# Mutating an antibody Fv against a LuxR-type HTH protein

The target is an HTH luxR-type domain-containing protein from unclassified Gammaproteobacteria.

Target sequence: MNLSNLSPEEAQILRLLVQGYRTSEASKHLSLPFHVVAETARRLKVAFGVDDVSGLGSHPKVRALLEGK

Starting Fv, numbered sequentially along each chain: VH: EVQLEESGPELVRPGTSVKISCKASGYTFTDYGIGWVKQRPGHGFEWIGDIYPRHGLVTNNEKFRGKAILTADTSSSTAYMQLSSLTSEDSAVYFCARIDEYSSAMDYWGQGTSVTVSS VL: DIVLTQAAFSNPVTLGASASISCRSSKSLVTDTGDIMLYWYLQKPGQSPQLLIYQDFKRFSGAPDRFSGSGSGTDFTLRISRVEAEDVGVYYCAQGLEYPLTFGGGTKLEIK

All structures and binding effects here were predicted from computer models, not measured.

## Design 1

Serine went in place of heavy-chain Leu57, which grazed target Val36, and of light-chain Thr33, which touched target Arg22 and hydrogen-bonded to Ser24. Aspartate replaced light-chain Leu101, a neighbor of target His35. Predicted binding was far looser than for the start, the initial working design. No reliable pose emerged, though all three mutations removed nonpolar surface.

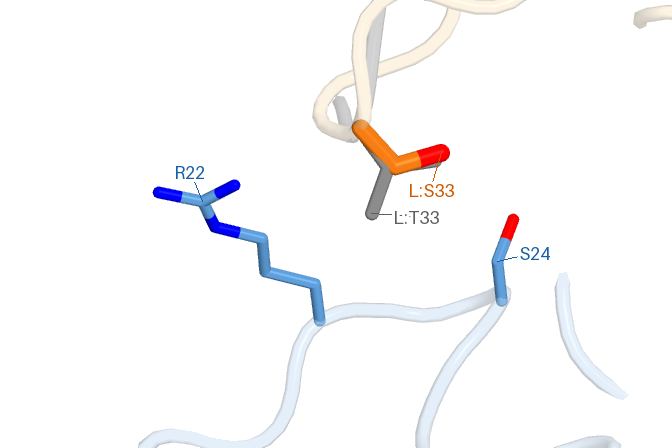
Serine in place of light-chain Thr33, overlaid on the earlier pose near target Arg22 and Ser24 (old side chain gray, new orange, target blue). Each close-up shows one of several predicted models, with close polar atoms joined by dashes; the text goes by what most predictions agree on, which may be fewer bonds.

## Design 2

Glycine went in place of light-chain Asp32, which lay against target Arg22 and hydrogen-bonded to Thr23's side chain and backbone. The predicted effect was a large reduction in binding. The pose became uncertain. Glycine has no carboxylate to accept those bonds and may also loosen the loop.

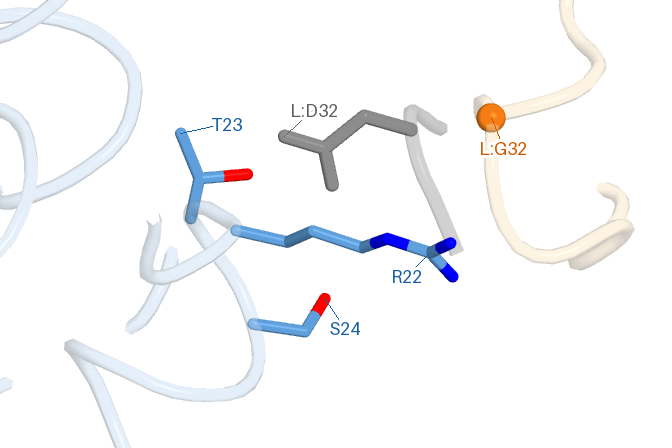
Glycine in place of light-chain Asp32, overlaid on the earlier pose near target Arg22, Thr23 and Ser24.

## Design 3

The light chain took phenylalanine in place of Leu97, which brushed target Phe34 and Ala38, and glutamate in place of Tyr99, which rested on target His35 and Glu39. Binding likely got much weaker. There was no dependable pose, but repulsion from target Glu39 is plausible.

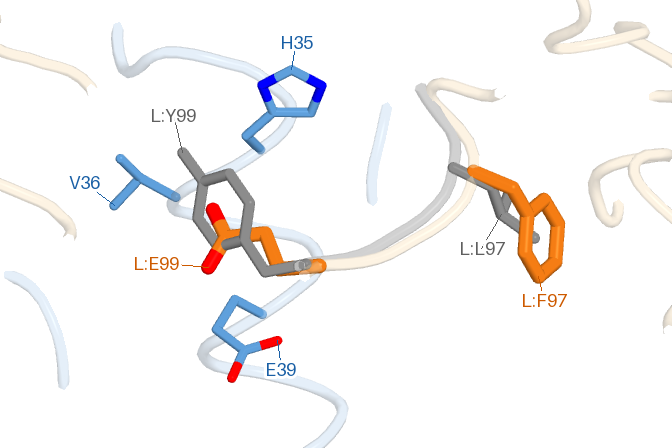
Light-chain Glu99 and Phe97, overlaid on the earlier pose near target His35, Val36 and Glu39.

## Design 4

Arginine went in place of heavy-chain Ser104, which hydrogen-bonded to target His35. Leucine replaced light-chain Gly96 and glycine replaced Leu97, both originally skimming target Phe34. Modeling suggested looser binding, without settling on a pose. The larger residues may have crowded target His35.

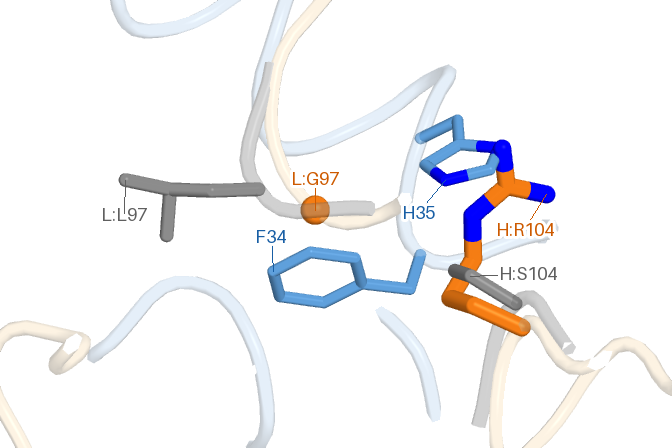
Heavy-chain Arg104 and light-chain Gly97, overlaid on the earlier pose near target Phe34 and His35.

## Design 5

The heavy chain took aspartate in place of His55, which had no stable contact, and glutamine in place of Tyr102, which leaned on target Ser27 and Lys28. The Fv was predicted to bind much less readily. With no trustworthy pose, the cause stayed unclear.

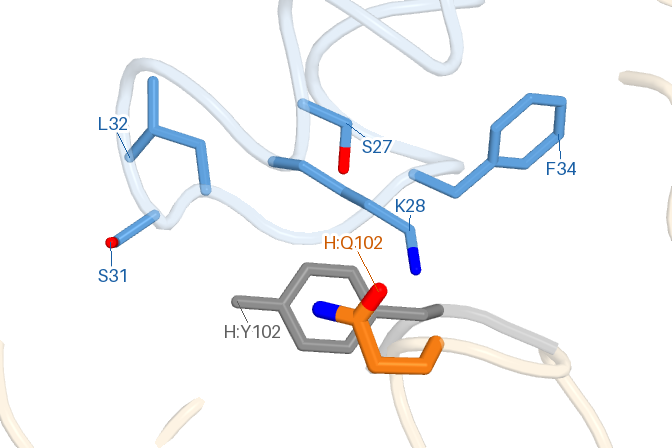
Glutamine in place of heavy-chain Tyr102, overlaid on the earlier pose near target Ser27, Lys28 and Phe34.

## Design 6

Valine went in place of heavy-chain Tyr52, which covered target Pro33. Glutamate replaced light-chain Asp32, the partner of target Thr23, and glutamine replaced light-chain Gly96, near target Phe34 and His35. This was probably far looser than the working design, and its placement was uncertain. Glutamate kept the charge but may have overreached aspartate's hydrogen-bonding position.

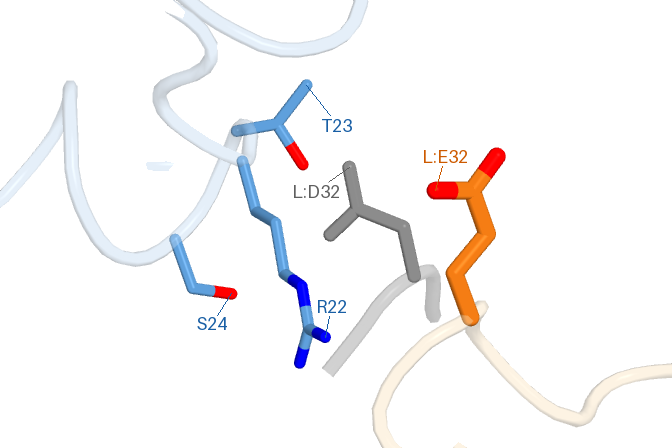
Glutamate in place of light-chain Asp32, overlaid on the earlier pose near target Arg22, Thr23 and Ser24.

## Design 7

Aspartate went in place of heavy-chain Tyr102, beside target Ser27 and Lys28, and asparagine in place of light-chain Tyr99, beside target His35 and Glu39. The computed effect was a steep reduction in binding. No clear pose formed; two short polar side chains may have covered too little surface.

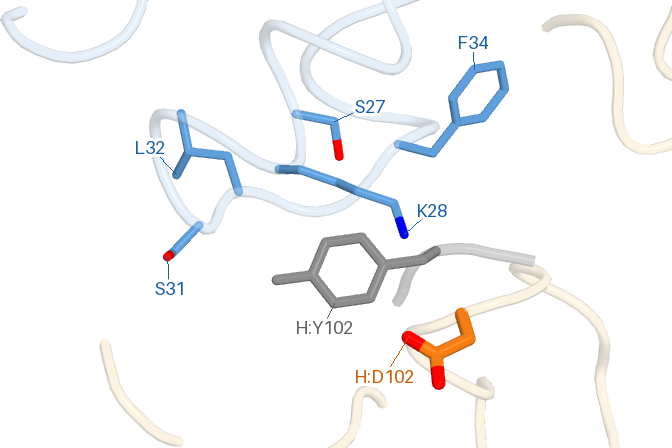
Aspartate in place of heavy-chain Tyr102, overlaid on the earlier pose near target Ser27, Lys28 and Phe34.

## Design 8

Phenylalanine went in place of heavy-chain Tyr52, over target Pro33, and serine in place of light-chain Thr33, against target Arg22 and Ser24. Binding likely got weaker, and the pose was unresolved. Only a hydroxyl and a methyl were removed, and either could have mattered.

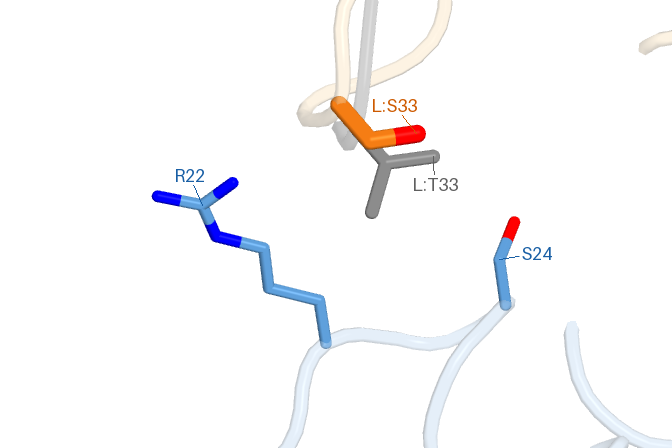
Serine in place of light-chain Thr33, overlaid on the earlier pose near target Arg22 and Ser24.

## Design 9

The heavy chain took serine in place of Tyr52, on target Pro33, and lysine in place of Ser104, bonded to target His35. Modeling suggested much looser binding and gave no credible pose. Lysine, like arginine earlier, may have been too long or too positive there.

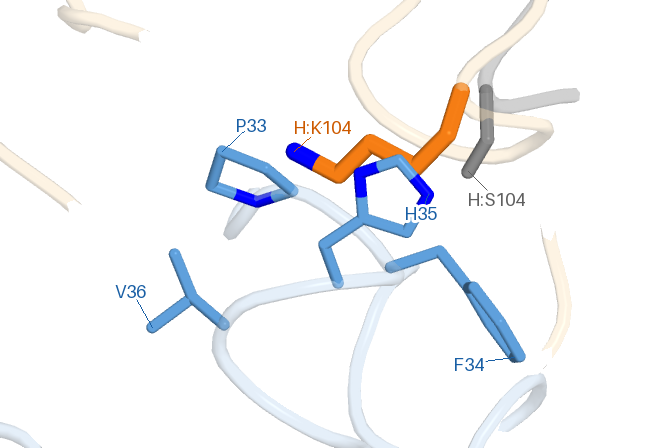
Lysine in place of heavy-chain Ser104, overlaid on the earlier pose near target Pro33 through Val36.

## Design 10

Three heavy-chain mutations put serine in place of Tyr52, proline in place of Glu101 and glutamine in place of Tyr102. The tyrosines had touched target Pro33, Ser27 and Lys28, while the glutamate only grazed target Ser31 through Pro33. The Fv was predicted to bind about as before.

Pro101 nestled against that loop, perhaps offsetting the faint contacts of Ser52 and Gln102 and heavy-chain Ser104's lost bond to target His35. Neither tyrosine seemed indispensable, but the mutations were not kept.

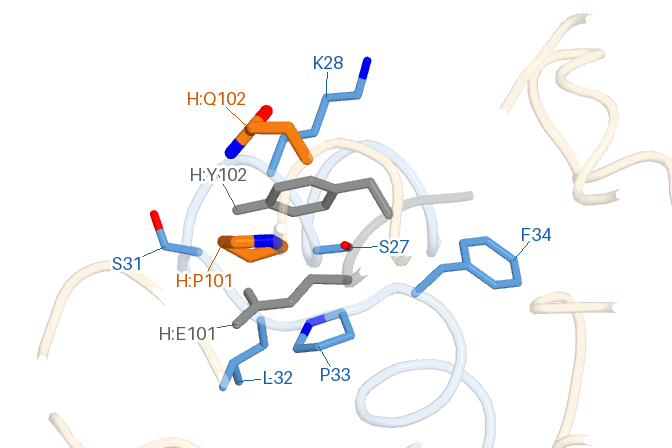
Heavy-chain Pro101 and Gln102 near target Ser27, Lys28 and Ser31 through Phe34.

## Design 11

Leucine went in place of heavy-chain His55, which lacked a steady partner. In the light chain, lysine replaced Gly96 and histidine replaced Leu101, both near target His35. This was probably looser than the working design. The pose was unreliable, but crowding at position 96 was again a candidate.

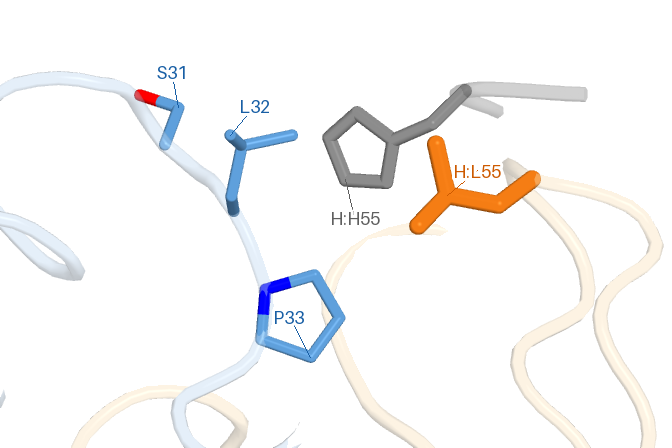
Leucine in place of heavy-chain His55 near target Ser31, Leu32 and Pro33.

## Design 12

Asparagine went in place of light-chain Phe57, which had no lasting target contact. The predicted effect was neutral, so the start remained the working design. Asn57 found no partner either. Elsewhere, contacts with target Leu32 and Val36 appeared while some with Lys28 and His35 vanished, possibly balancing out.

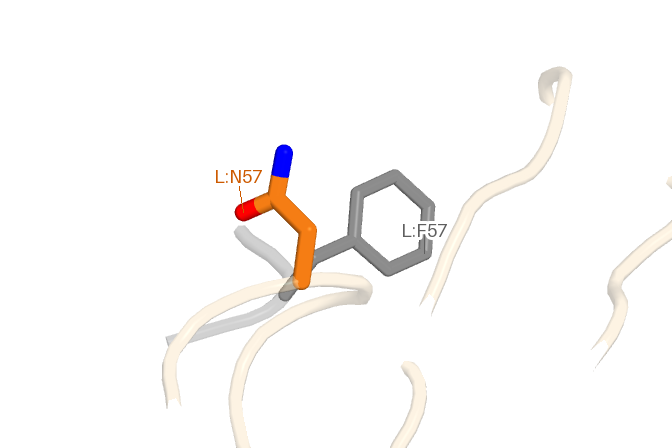
Asparagine in place of light-chain Phe57, with the old binder overlaid on the new pose and no target residue close enough to draw.

## Design 13

Serine went in place of heavy-chain Glu101, which only brushed target Ser31, Leu32 and Pro33. Binding likely got stronger, and this became the working design.

Ser101 settled against target Ser31, while heavy-chain Tyr102 gained a hydrogen bond to target Ser24 and contact with Phe34. A compact, neutral residue probably suited this uncharged loop better than a long acid, consistent with proline's close fit earlier.

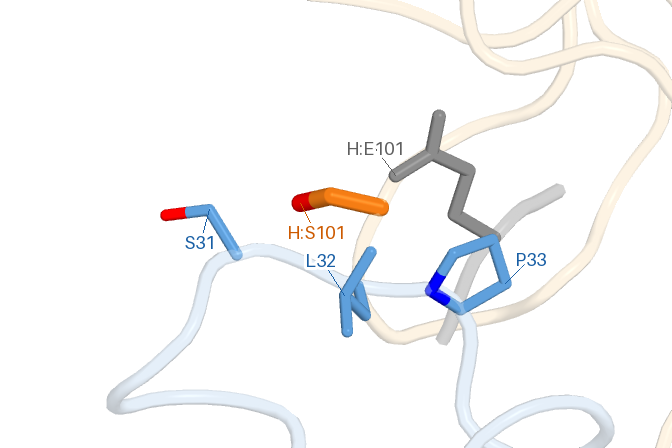
Serine in place of heavy-chain Glu101 near target Ser31, Leu32 and Pro33.

## Design 14

The light chain took leucine in place of Met37, which rested on target Phe34, and alanine in place of Gly96, which skimmed target Phe34 and His35. The modeled complex suggested tighter binding, and both were carried forward.

Leu37 kept the Phe34 contact, and Ala96 hydrogen-bonded through its backbone to target His35. Heavy-chain Ser101 gained a bond to target Ser31's backbone, although heavy-chain Asp50 and Tyr102 lost theirs to target His35 and Ser24. Both new residues are less flexible and may have steadied the site, but neither was tested alone.

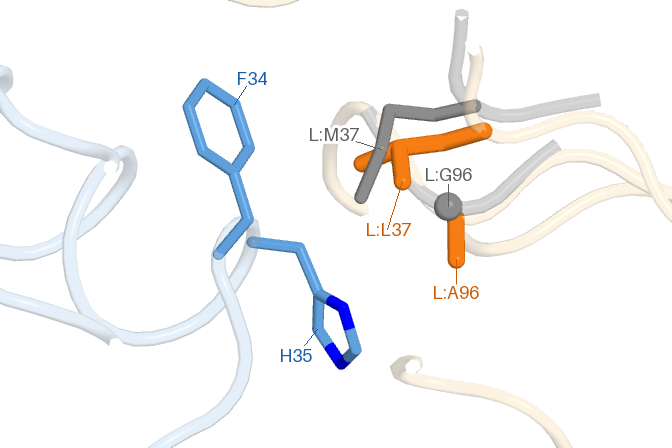
Light-chain Ala96 and Leu37 near target Phe34 and His35.

## Design 15

Arginine went in place of heavy-chain Tyr102, by then hydrogen-bonded to target Ser31. In the light chain, glutamate replaced Asp35, which barely reached target Lys28, and isoleucine replaced Tyr99, which touched target His35, Val36 and Glu39. The Fv was predicted to bind more readily and became the working design.

Glu35 formed a salt bridge with target Lys28, plausibly thanks to its extra methylene. Ile99 still touched target His35 and Glu39, while Arg102 had no steady partner. Heavy-chain Asp50 regained its bond to target His35 as light-chain Ala96 lost its own. The salt bridge may have helped, but no mutation was isolated.

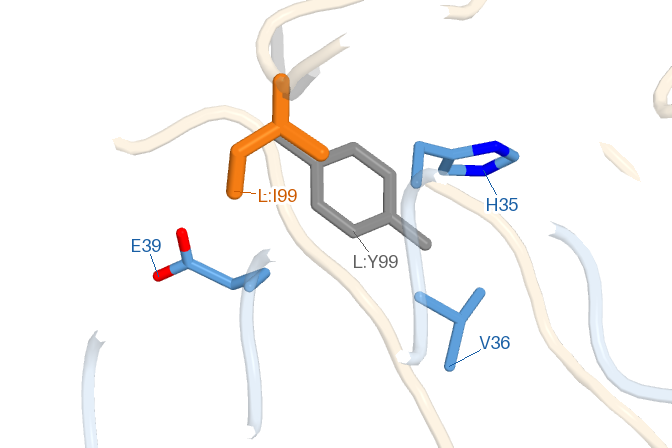
Isoleucine in place of light-chain Tyr99 near target His35, Val36 and Glu39.

## Design 16

Alanine went in place of heavy-chain Pro53 and light-chain Asp56, neither in steady contact, and phenylalanine in place of light-chain Leu97, now against target Phe34. This was probably indistinguishable from the working design and was not kept. The alanines made no stable contacts, and Phe97 simply took over the leucine's. That tolerance hinted that Glu99 was the larger problem in design 3.

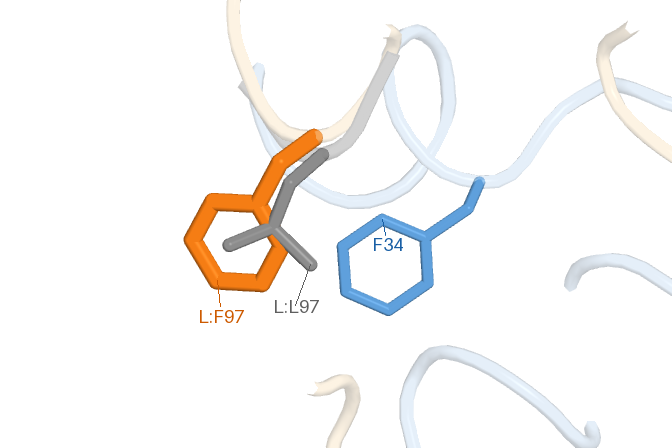
Phenylalanine in place of light-chain Leu97 near target Phe34.

## Design 17

The heavy chain took methionine in place of Leu57, on target Val36, and glycine in place of Thr59, which grazed it. Isoleucine replaced light-chain Asp32, which hydrogen-bonded along target Arg22 through Ser24. The predicted effect was a large reduction in binding.

Met57 kept target Val36 and added Glu9 and Leu32, but Gly59 and Ile32 lost contact, and heavy-chain Arg65 neared the like-charged target Arg43. Losing the aspartate's bonds was the likeliest cause, given design 2.

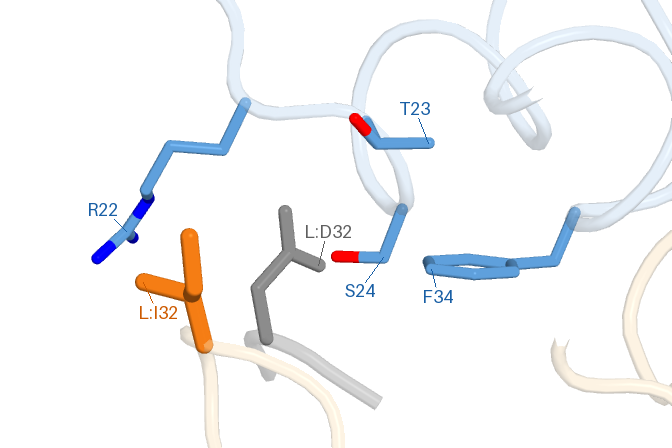
Isoleucine in place of light-chain Asp32 near target Arg22, Thr23, Ser24 and Phe34.

## What this target wants from a binder

Design 15 was the best overall, combining heavy-chain Ser101 and Arg102 with light-chain Glu35, Leu37, Ala96 and Ile99. It was predicted to bind far better than the start, with moderate confidence in its interface.

Final sequence: VH: EVQLEESGPELVRPGTSVKISCKASGYTFTDYGIGWVKQRPGHGFEWIGDIYPRHGLVTNNEKFRGKAILTADTSSSTAYMQLSSLTSEDSAVYFCARIDSRSSAMDYWGQGTSVTVSS VL: DIVLTQAAFSNPVTLGASASISCRSSKSLVTDTGEILLYWYLQKPGQSPQLLIYQDFKRFSGAPDRFSGSGSGTDFTLRISRVEAEDVGVYYCAQALEIPLTFGGGTKLEIK

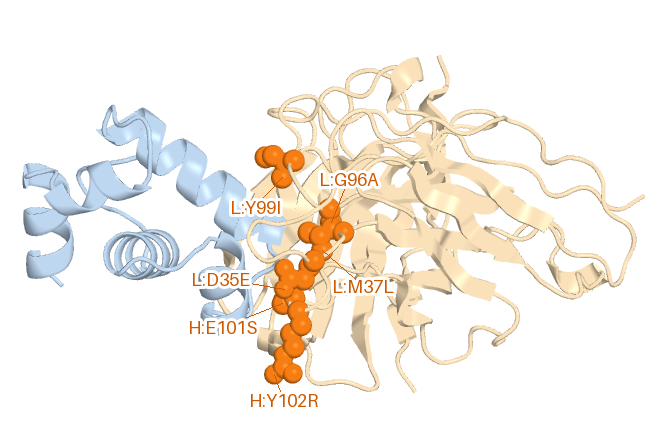
The final complex, with the target pale blue, the binder pale orange and mutated side chains as orange spheres.

The predictions favored hydrogen bonds to target Arg22 through Ser24, from light-chain Thr31, Thr33 and especially Asp32. They also favored a compact, neutral residue at heavy-chain 101 against target Ser31 through Pro33. With less certainty, they supported an acid at light-chain 35 long enough to reach target Lys28.

Nonpolar side chains suited the center: light-chain 37 and 97 on target Phe34, light-chain 99 and 101 on target His35, and heavy-chain 52 and 57 around target Pro33 and Val36. Heavy-chain Asp50 gave target His35 a polar partner.

The predictions argued most clearly against replacing light-chain Asp32. On evidence from combined mutations only, they also disfavored anything larger than alanine at light-chain 96, long basic residues at heavy-chain 104, and polar residues at light-chain 99 or 101.